The target was an Lrp/AsnC family transcriptional regulator (regulator for asnA, asnC and gidA) from Alphaproteobacteria.

Target sequence: MNGLQIDATDRQILDLLGEDARLSNRSLARALGLAEGTIRARIRRLTERGLLRFTAITDNRQHGSPLLGFIRIQAEMRMVRDVGAQIVDIPEIRSLIVMLGRYNLLAIGLFADQQQFTDIAAGQIAVMPGILSFQTSIVTQSLKYNERMAKLGR

Starting nanobody, numbered sequentially along its chain: DVQLVESGGGLVQPGGSLRLSCAASGFTFSTYSMGWFRQAPGKEREFIGAIYNNPKYTYYADSEQGRFTISRDNSKNTLYLQMNSLRPEDTAVYYCAKTEGEFEFLREPAGYDYWGQGTLVTVSS

Predicted complex (target, then binder):
Amino acid sequence: MNGLQIDATDRQILDLLGEDARLSNRSLARALGLAEGTIRARIRRLTERGLLRFTAITDNRQHGSPLLGFIRIQAEMRMVRDVGAQIVDIPEIRSLIVMLGRYNLLAIGLFADQQQFTDIAAGQIAVMPGILSFQTSIVTQSLKYNERMAKLGR
Amino acid sequence: DVQLVESGGGLVQPGGSLRLSCAASGFTFSTYSMGWFRQAPGKEREFIGAIYNNPKYTYYADSEQGRFTISRDNSKNTLYLQMNSLRPEDTAVYYCAKTEGEFEFLREPAGYDYWGQGTLVTVSS
Repeated sequence: MNGLQIDATDRQILDLLGEDARLSNRSLARALGLAEGTIRARIRRLTERGLLRFTAITDNRQHGSPLLGFIRIQAEMRMVRDVGAQIVDIPEIRSLIVMLGRYNLLAIGLFADQQQFTDIAAGQIAVMPGILSFQTSIVTQSLKYNERMAKLGR
Repeated sequence: DVQLVESGGGLVQPGGSLRLSCAASGFTFSTYSMGWFRQAPGKEREFIGAIYNNPKYTYYADSEQGRFTISRDNSKNTLYLQMNSLRPEDTAVYYCAKTEGEFEFLREPAGYDYWGQGTLVTVSS
């Protein structure tokens, strides 16, 4: 097994899905002159190897793992310190910032997939005593990338 | 236009059960959290519980003692409230509501921006 290696056909599939993630196996097969079963098998393999991921947003521009996620948190004022102490112990959370405003904590993290992100946000953070509300966001496309931001992710 | 329509209310005896439905339209149901609320005569609207856009995650007000279950079917744009072991004090108008923001979770009425007209549940012998 070559791990993360892809061939020319795999690249063509990824390129087409990068333009429109809603393309069916049938449409891909027609575009590439291949059998639909062949396309299905290749997509399954690419997905199993982590080279292709479909999200609820259906944007393939985040082909690499991990996903960058933001969790805006409204915690009771007197509970911010206690909530923060629990959140910083979550390995996937890479930054935790105290803010002024309705959302008084911002958690920034790197997640393996959307399922893990949801499980951590809704299943772990949301159940902590003192949480009033939260809102999640996943980066689907980076329009500008700064190498200092990449170092923040270390 | 956003619309939320509750149904399934009615008269039921103490100890009985009812299942309420909330049909949603005019927005992308599967990306919003939904809540159930009720308002008894002469009282403030009371939070019952909420369900995240991912149906696995629900939250119930501390005053709810496991008698109510919230669920949703994102393929049918429908929210449900299963109420068991009903008591006369459960008599109220029941409302479903939509959170203002996508992928948002709220435990209080502030921040729900659209509400249904309500369905009356009367628990009486």

All structures described here were predicted, and all changes in binding were computed from them rather than measured.

The first design carried N54D in the nanobody's CDR2, and computed binding went up. N54 had only grazed Q115 and T118 on a target helix. The aspartate formed a hydrogen bond with Q115 and settled against T118, while binder R107 gained contact with target L132. These gains apparently outweighed the cost of placing a negative charge near target D119, and the replacement was kept.

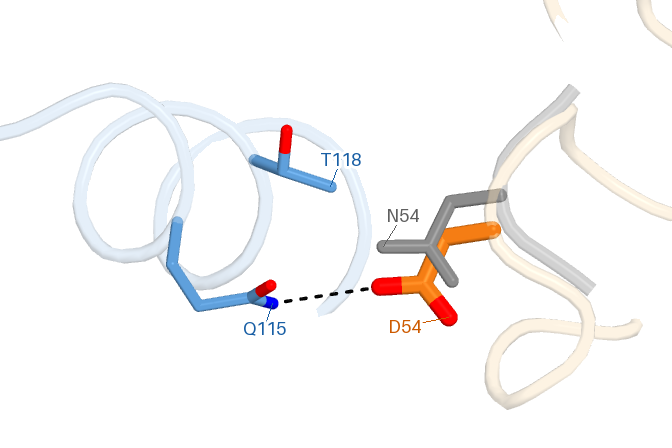
N54D beside target Q115 and T118, with the old side chain in gray, the new one in orange and target residues in blue. Only one of the repeated predictions is pictured each time, with dashes for its possible hydrogen bonds; a bond that most other predictions lack is treated as absent in the text.

D54S/Y57W/G101R was predicted to weaken binding relative to the N54D design. Serine gave up the contacts of D54 with target Q115 and T118. Tryptophan preserved the hydrogen bond that Y57 had made to target D119, but no longer rested on T118. In CDR3, R101 reached target Q135 while bringing its positive charge close to target R102. Lost helix contacts and repulsion could both have contributed, and the three replacements were dropped.

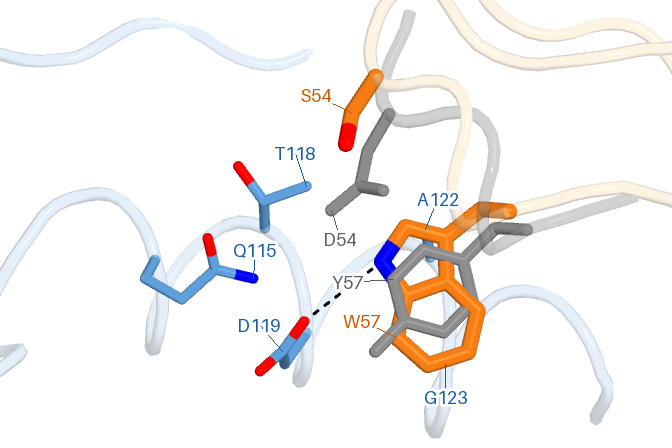
Y57W and D54S with target Q115, T118, D119, A122 and G123.

With F105H in CDR3, computed binding went down sharply. F105 had paired its backbone with that of F134, in a target strand, and had also packed against that residue. The histidine variant could not be placed on the target with confidence. Histidine is aromatic but smaller and more polar than phenylalanine, which suggested that a ring alone was not enough here.

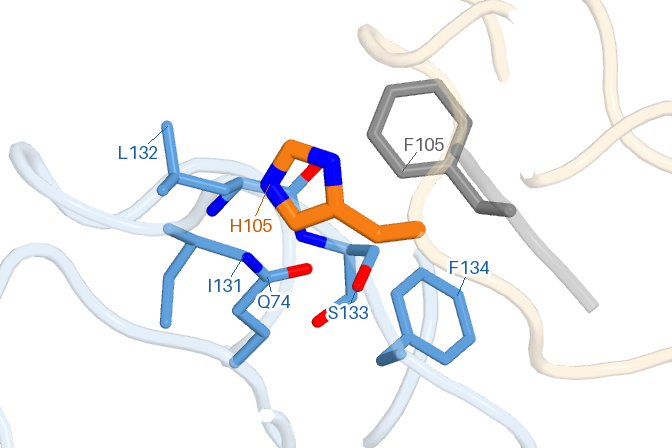
F105H laid onto the earlier design's pose, near target Q74, I131, L132, S133 and F134.

F105N, also made from the N54D design, was predicted to diminish binding greatly, and it yielded no reliable bound arrangement. Asparagine can in principle make the same backbone hydrogen bond to target F134, so the likelier problem was the exchange of a broad nonpolar surface for a short amide that prefers water.

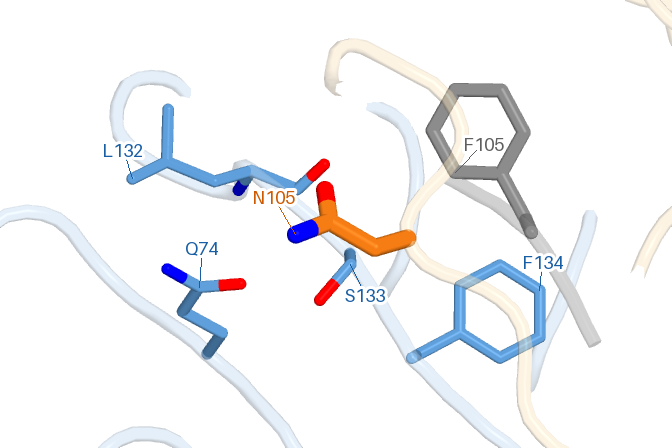
F105N superimposed on the earlier pose, with target Q74, L132, S133 and F134.

The CDR2 replacement Y52D sent computed binding far down. Y52 had bridged two parts of the target, lying against T118 and A122 of the helix and F134 of the strand, with a hydrogen bond to T136. The variant's position on the target was too uncertain to assign contacts. Aspartate was probably too short to span that gap, and its charge would be costly to bury there.

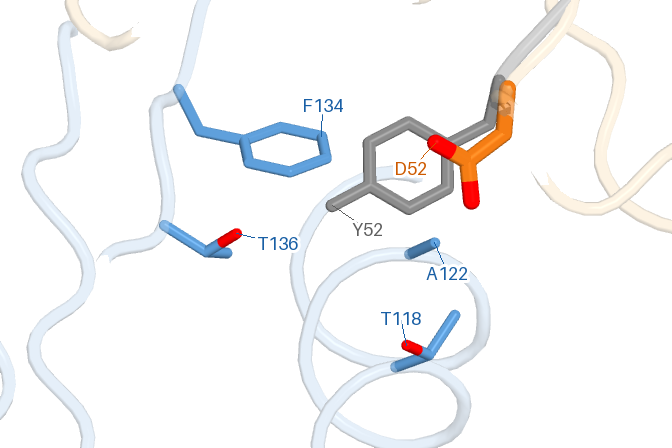
Y52D overlaid on the earlier pose, among target T118, A122, F134 and T136.

Y57L/Y59P/R107F was predicted to weaken binding severely. In the best design so far, Y57 had covered target T118, D119, A122 and G123. Y59 had continued along the helix to A126 and V127 and formed a hydrogen bond with the backbone of A122, while R107 had bonded to the backbone of target I131 and L132. No dependable complex emerged for the variant. It lost both tyrosine rings and their hydroxyls, and proline may have distorted the binder's backbone, but no single replacement could be blamed.

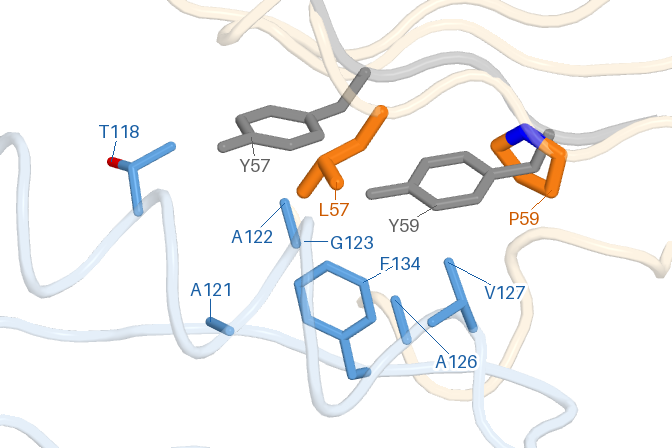
Y57L and Y59P laid onto the earlier pose, facing target T118, A122, G123, A126 and V127.

Computed binding fell steeply with F105P, which left the binding geometry unresolved. Proline lacks both the ring that had met target F134 and the backbone NH used in strand pairing, so it may have disturbed both kinds of contact. The N54D design remained the best so far.

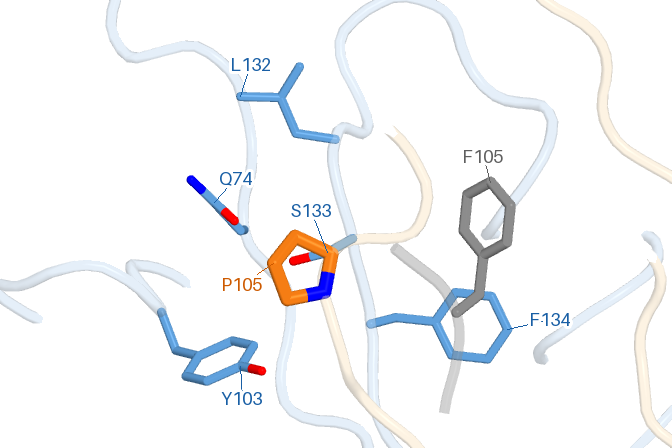
F105P superimposed on the earlier pose, near target Q74, Y103, L132, S133 and F134.

Y57S/Y59M/F103Y was predicted to diminish binding by a wide margin, and the model found no trustworthy placement for it. Binder F103 had held target T136 through backbone hydrogen bonds, which tyrosine should also be able to make. Removing Y57 and Y59 from the target helix was therefore the more plausible cause, although the replacements were not tested separately.

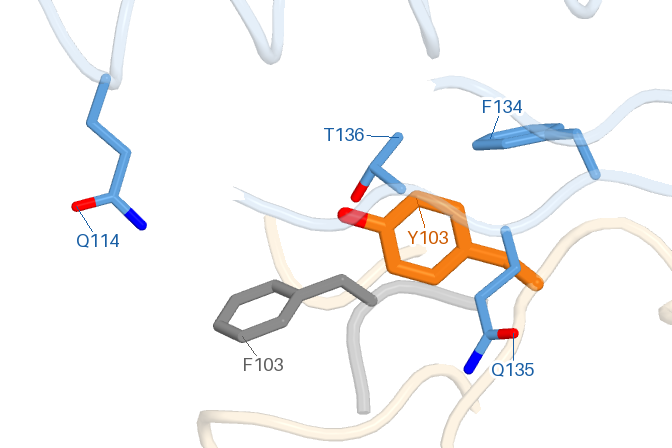
F103Y overlaid on the earlier pose, with target Q114, F134, Q135 and T136.

N53Y/F103N/L106H was predicted to boost binding. N53 had made no lasting contact, whereas the longer tyrosine reached target T118 with a hydrogen bond. N103 kept the backbone pairing with target T136 and also packed against it, and H106 lay against target S133 as leucine had. Elsewhere, binder E104 gained a hydrogen bond to target Q135 and F105 gained contact with target A126, while Y52 lost its hydrogen bond to T136. The gain could not be assigned to one replacement, and all three were carried forward with N54D.

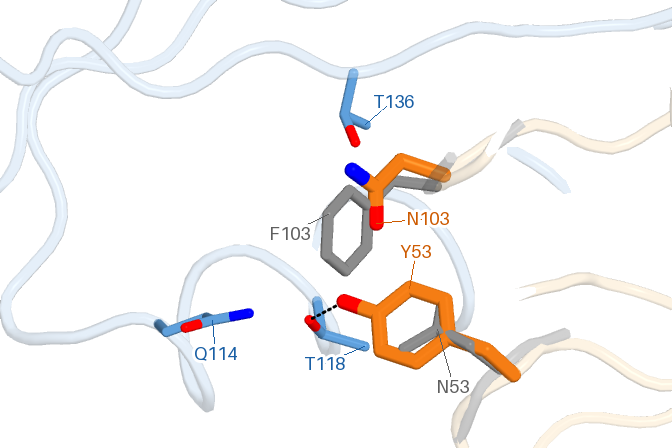
F103N and N53Y beside target Q114, T118 and T136.

On this new background, K56L/N103S/F105Q drove computed binding far down. K56 had formed a salt bridge with target D119, N103 had paired with target T136, and F105 had lain against target A126 and F134. The variant's own contacts could not be modelled reliably. Leucine cannot form a salt bridge, and glutamine again put a polar group at position 105, so either could have accounted for much of the loss.

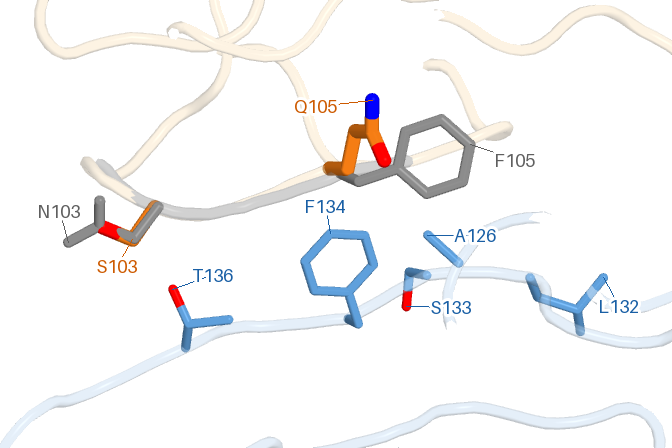
F105Q and N103S with target A126, L132, S133, F134 and T136.

H106S was predicted to strengthen binding. Histidine had rested on target S133, while serine only brushed target R102, L132 and S133. The new contacts came from its neighbors in the binder: R107 gained a hydrogen bond to the backbone of target A126, and E108 bonded to target Q74 and packed against L132. A smaller side chain may have let this stretch of CDR3 sit more favorably on the target. This became the best design so far.

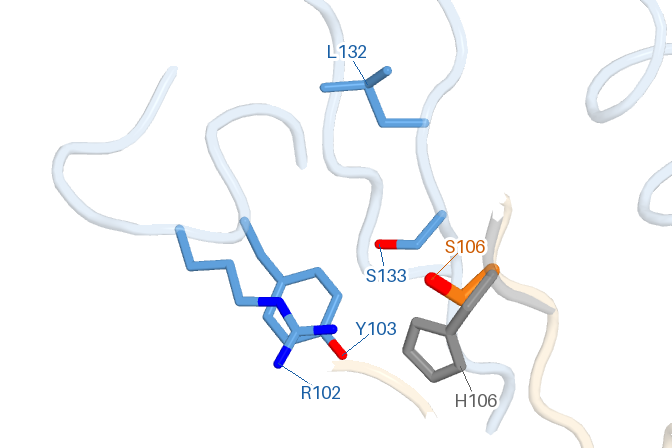
H106S near target R102, Y103, L132 and S133.

Computed binding went down heavily with Y52K/E104T/A110K. Of the three target residues that Y52 had touched, lysine retained only A122. T104 lost the hydrogen bond and packing that glutamate had made with target Q135, and binder D54 lost its bond to target Q115. K110 did reach target R102, but contact between two positively charged side chains probably offered little compensation.

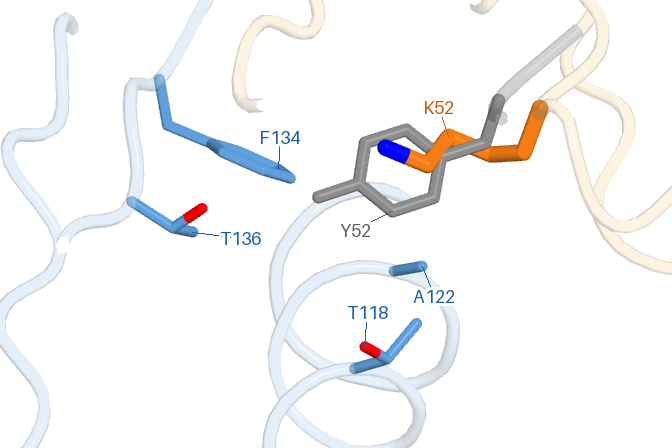
Y52K among target T118, A122, F134 and T136.

Y52E alone was predicted to weaken binding greatly. Glutamate made only glancing contact with target A122 and F134, and none with T118. Together with Y52D and the design containing Y52K, this suggested that the junction of helix and strand favored a broad aromatic ring over a charged side chain.

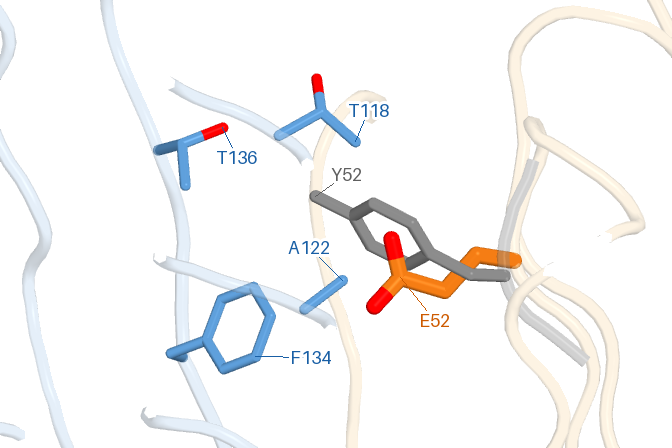
Y52E with target T118, A122, F134 and T136.

N103F restored the starting residue at that position and left computed binding essentially unchanged. Phenylalanine lost the packing of asparagine against target T136 but kept the backbone hydrogen bonds to it. Position 103 thus appeared to work mainly through its main chain, and N103 was retained.

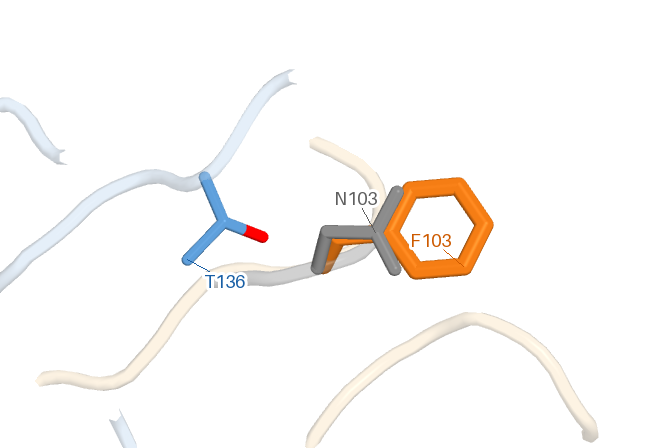
N103F next to target T136.

With A110E, predicted binding stayed about level. Alanine had only skimmed target R102, and glutamate did the same. The charges were complementary, but no salt bridge formed, perhaps because the position lay at the solvent-exposed rim of the interface. The replacement was not kept.

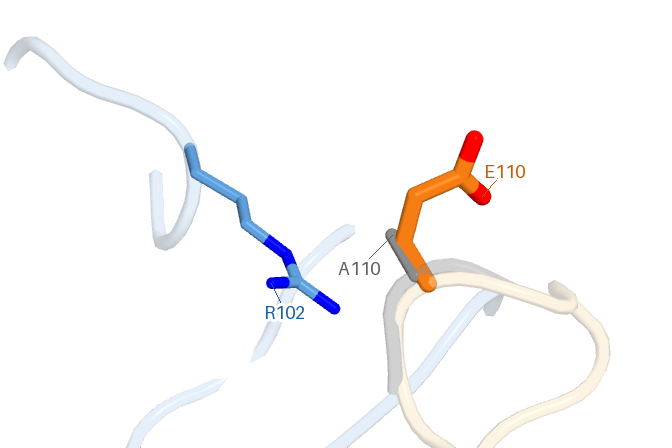
A110E beside target R102.

Y57L/E104K/E108R was predicted to diminish binding sharply. Leucine made little contact with the helix that Y57 had covered and could not form its hydrogen bond to target D119. K104 and R108 still touched target Q135 and L132, respectively, but the glutamates' hydrogen bonds to Q135 and Q74 were gone. Binder Y59 gained contact with target A122, yet D54 lost its bond to target Q115 and K56 its salt bridge to D119. The damage seemed to be spread across both loops, and the share of each replacement remained unknown.

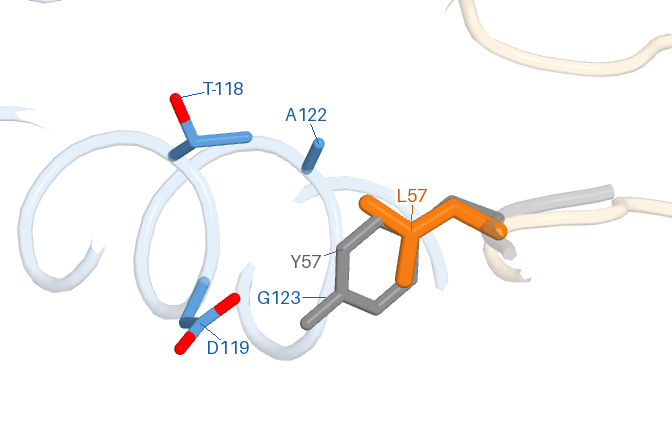
Y57L facing target T118, D119, A122 and G123.

The best design overall was the one obtained with H106S. It differed from the start by N53Y/N54D/F103N/L106S, and its computed binding was far stronger, with an interface predicted at moderate confidence.

Final sequence: DVQLVESGGGLVQPGGSLRLSCAASGFTFSTYSMGWFRQAPGKEREFIGAIYYDPKYTYYADSEQGRFTISRDNSKNTLYLQMNSLRPEDTAVYYCAKTEGENEFSREPAGYDYWGQGTLVTVSS

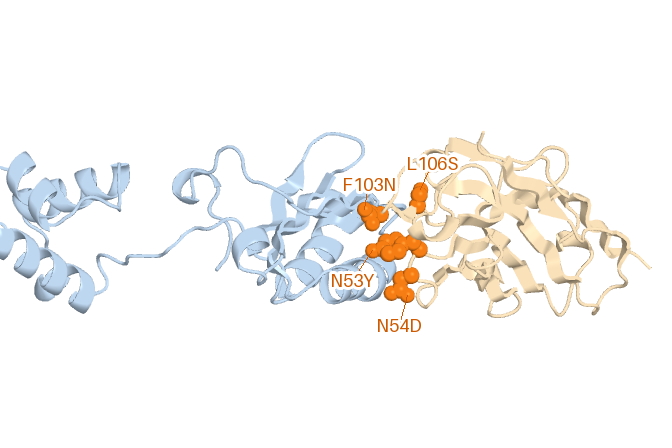
The whole final complex, with the target in pale blue, the binder in pale orange and the side chains that differ from the start as orange spheres.

Taken together, the predictions favored a binder that held the target's helix with CDR2 and paired with the adjoining strand through CDR3. The clearest requirements were aromatic side chains at binder positions 52 and 105, where tyrosine and phenylalanine each touched both the helix and target F134. Along the helix, the favored pattern had D54 bonding to target Q115, Y53 bonding to T118, K56 pairing with D119, and Y57 and Y59 covering the surface from T118 to V127. Of these five binder positions, only 54 was tested alone.

Along the strand, the predictions favored intact backbone pairing from binder positions 103, 105 and 107, with either asparagine or phenylalanine at 103 and a small serine in preference to histidine at 106. Glutamates at 104 and 108 supplied hydrogen bonds to target Q135 and Q74, though they were replaced only in combinations. The replacements to avoid were charged residues at 52, polar residues or proline at 105 and, less certainly, smaller side chains at 57 or charge reversals at 104 and 108.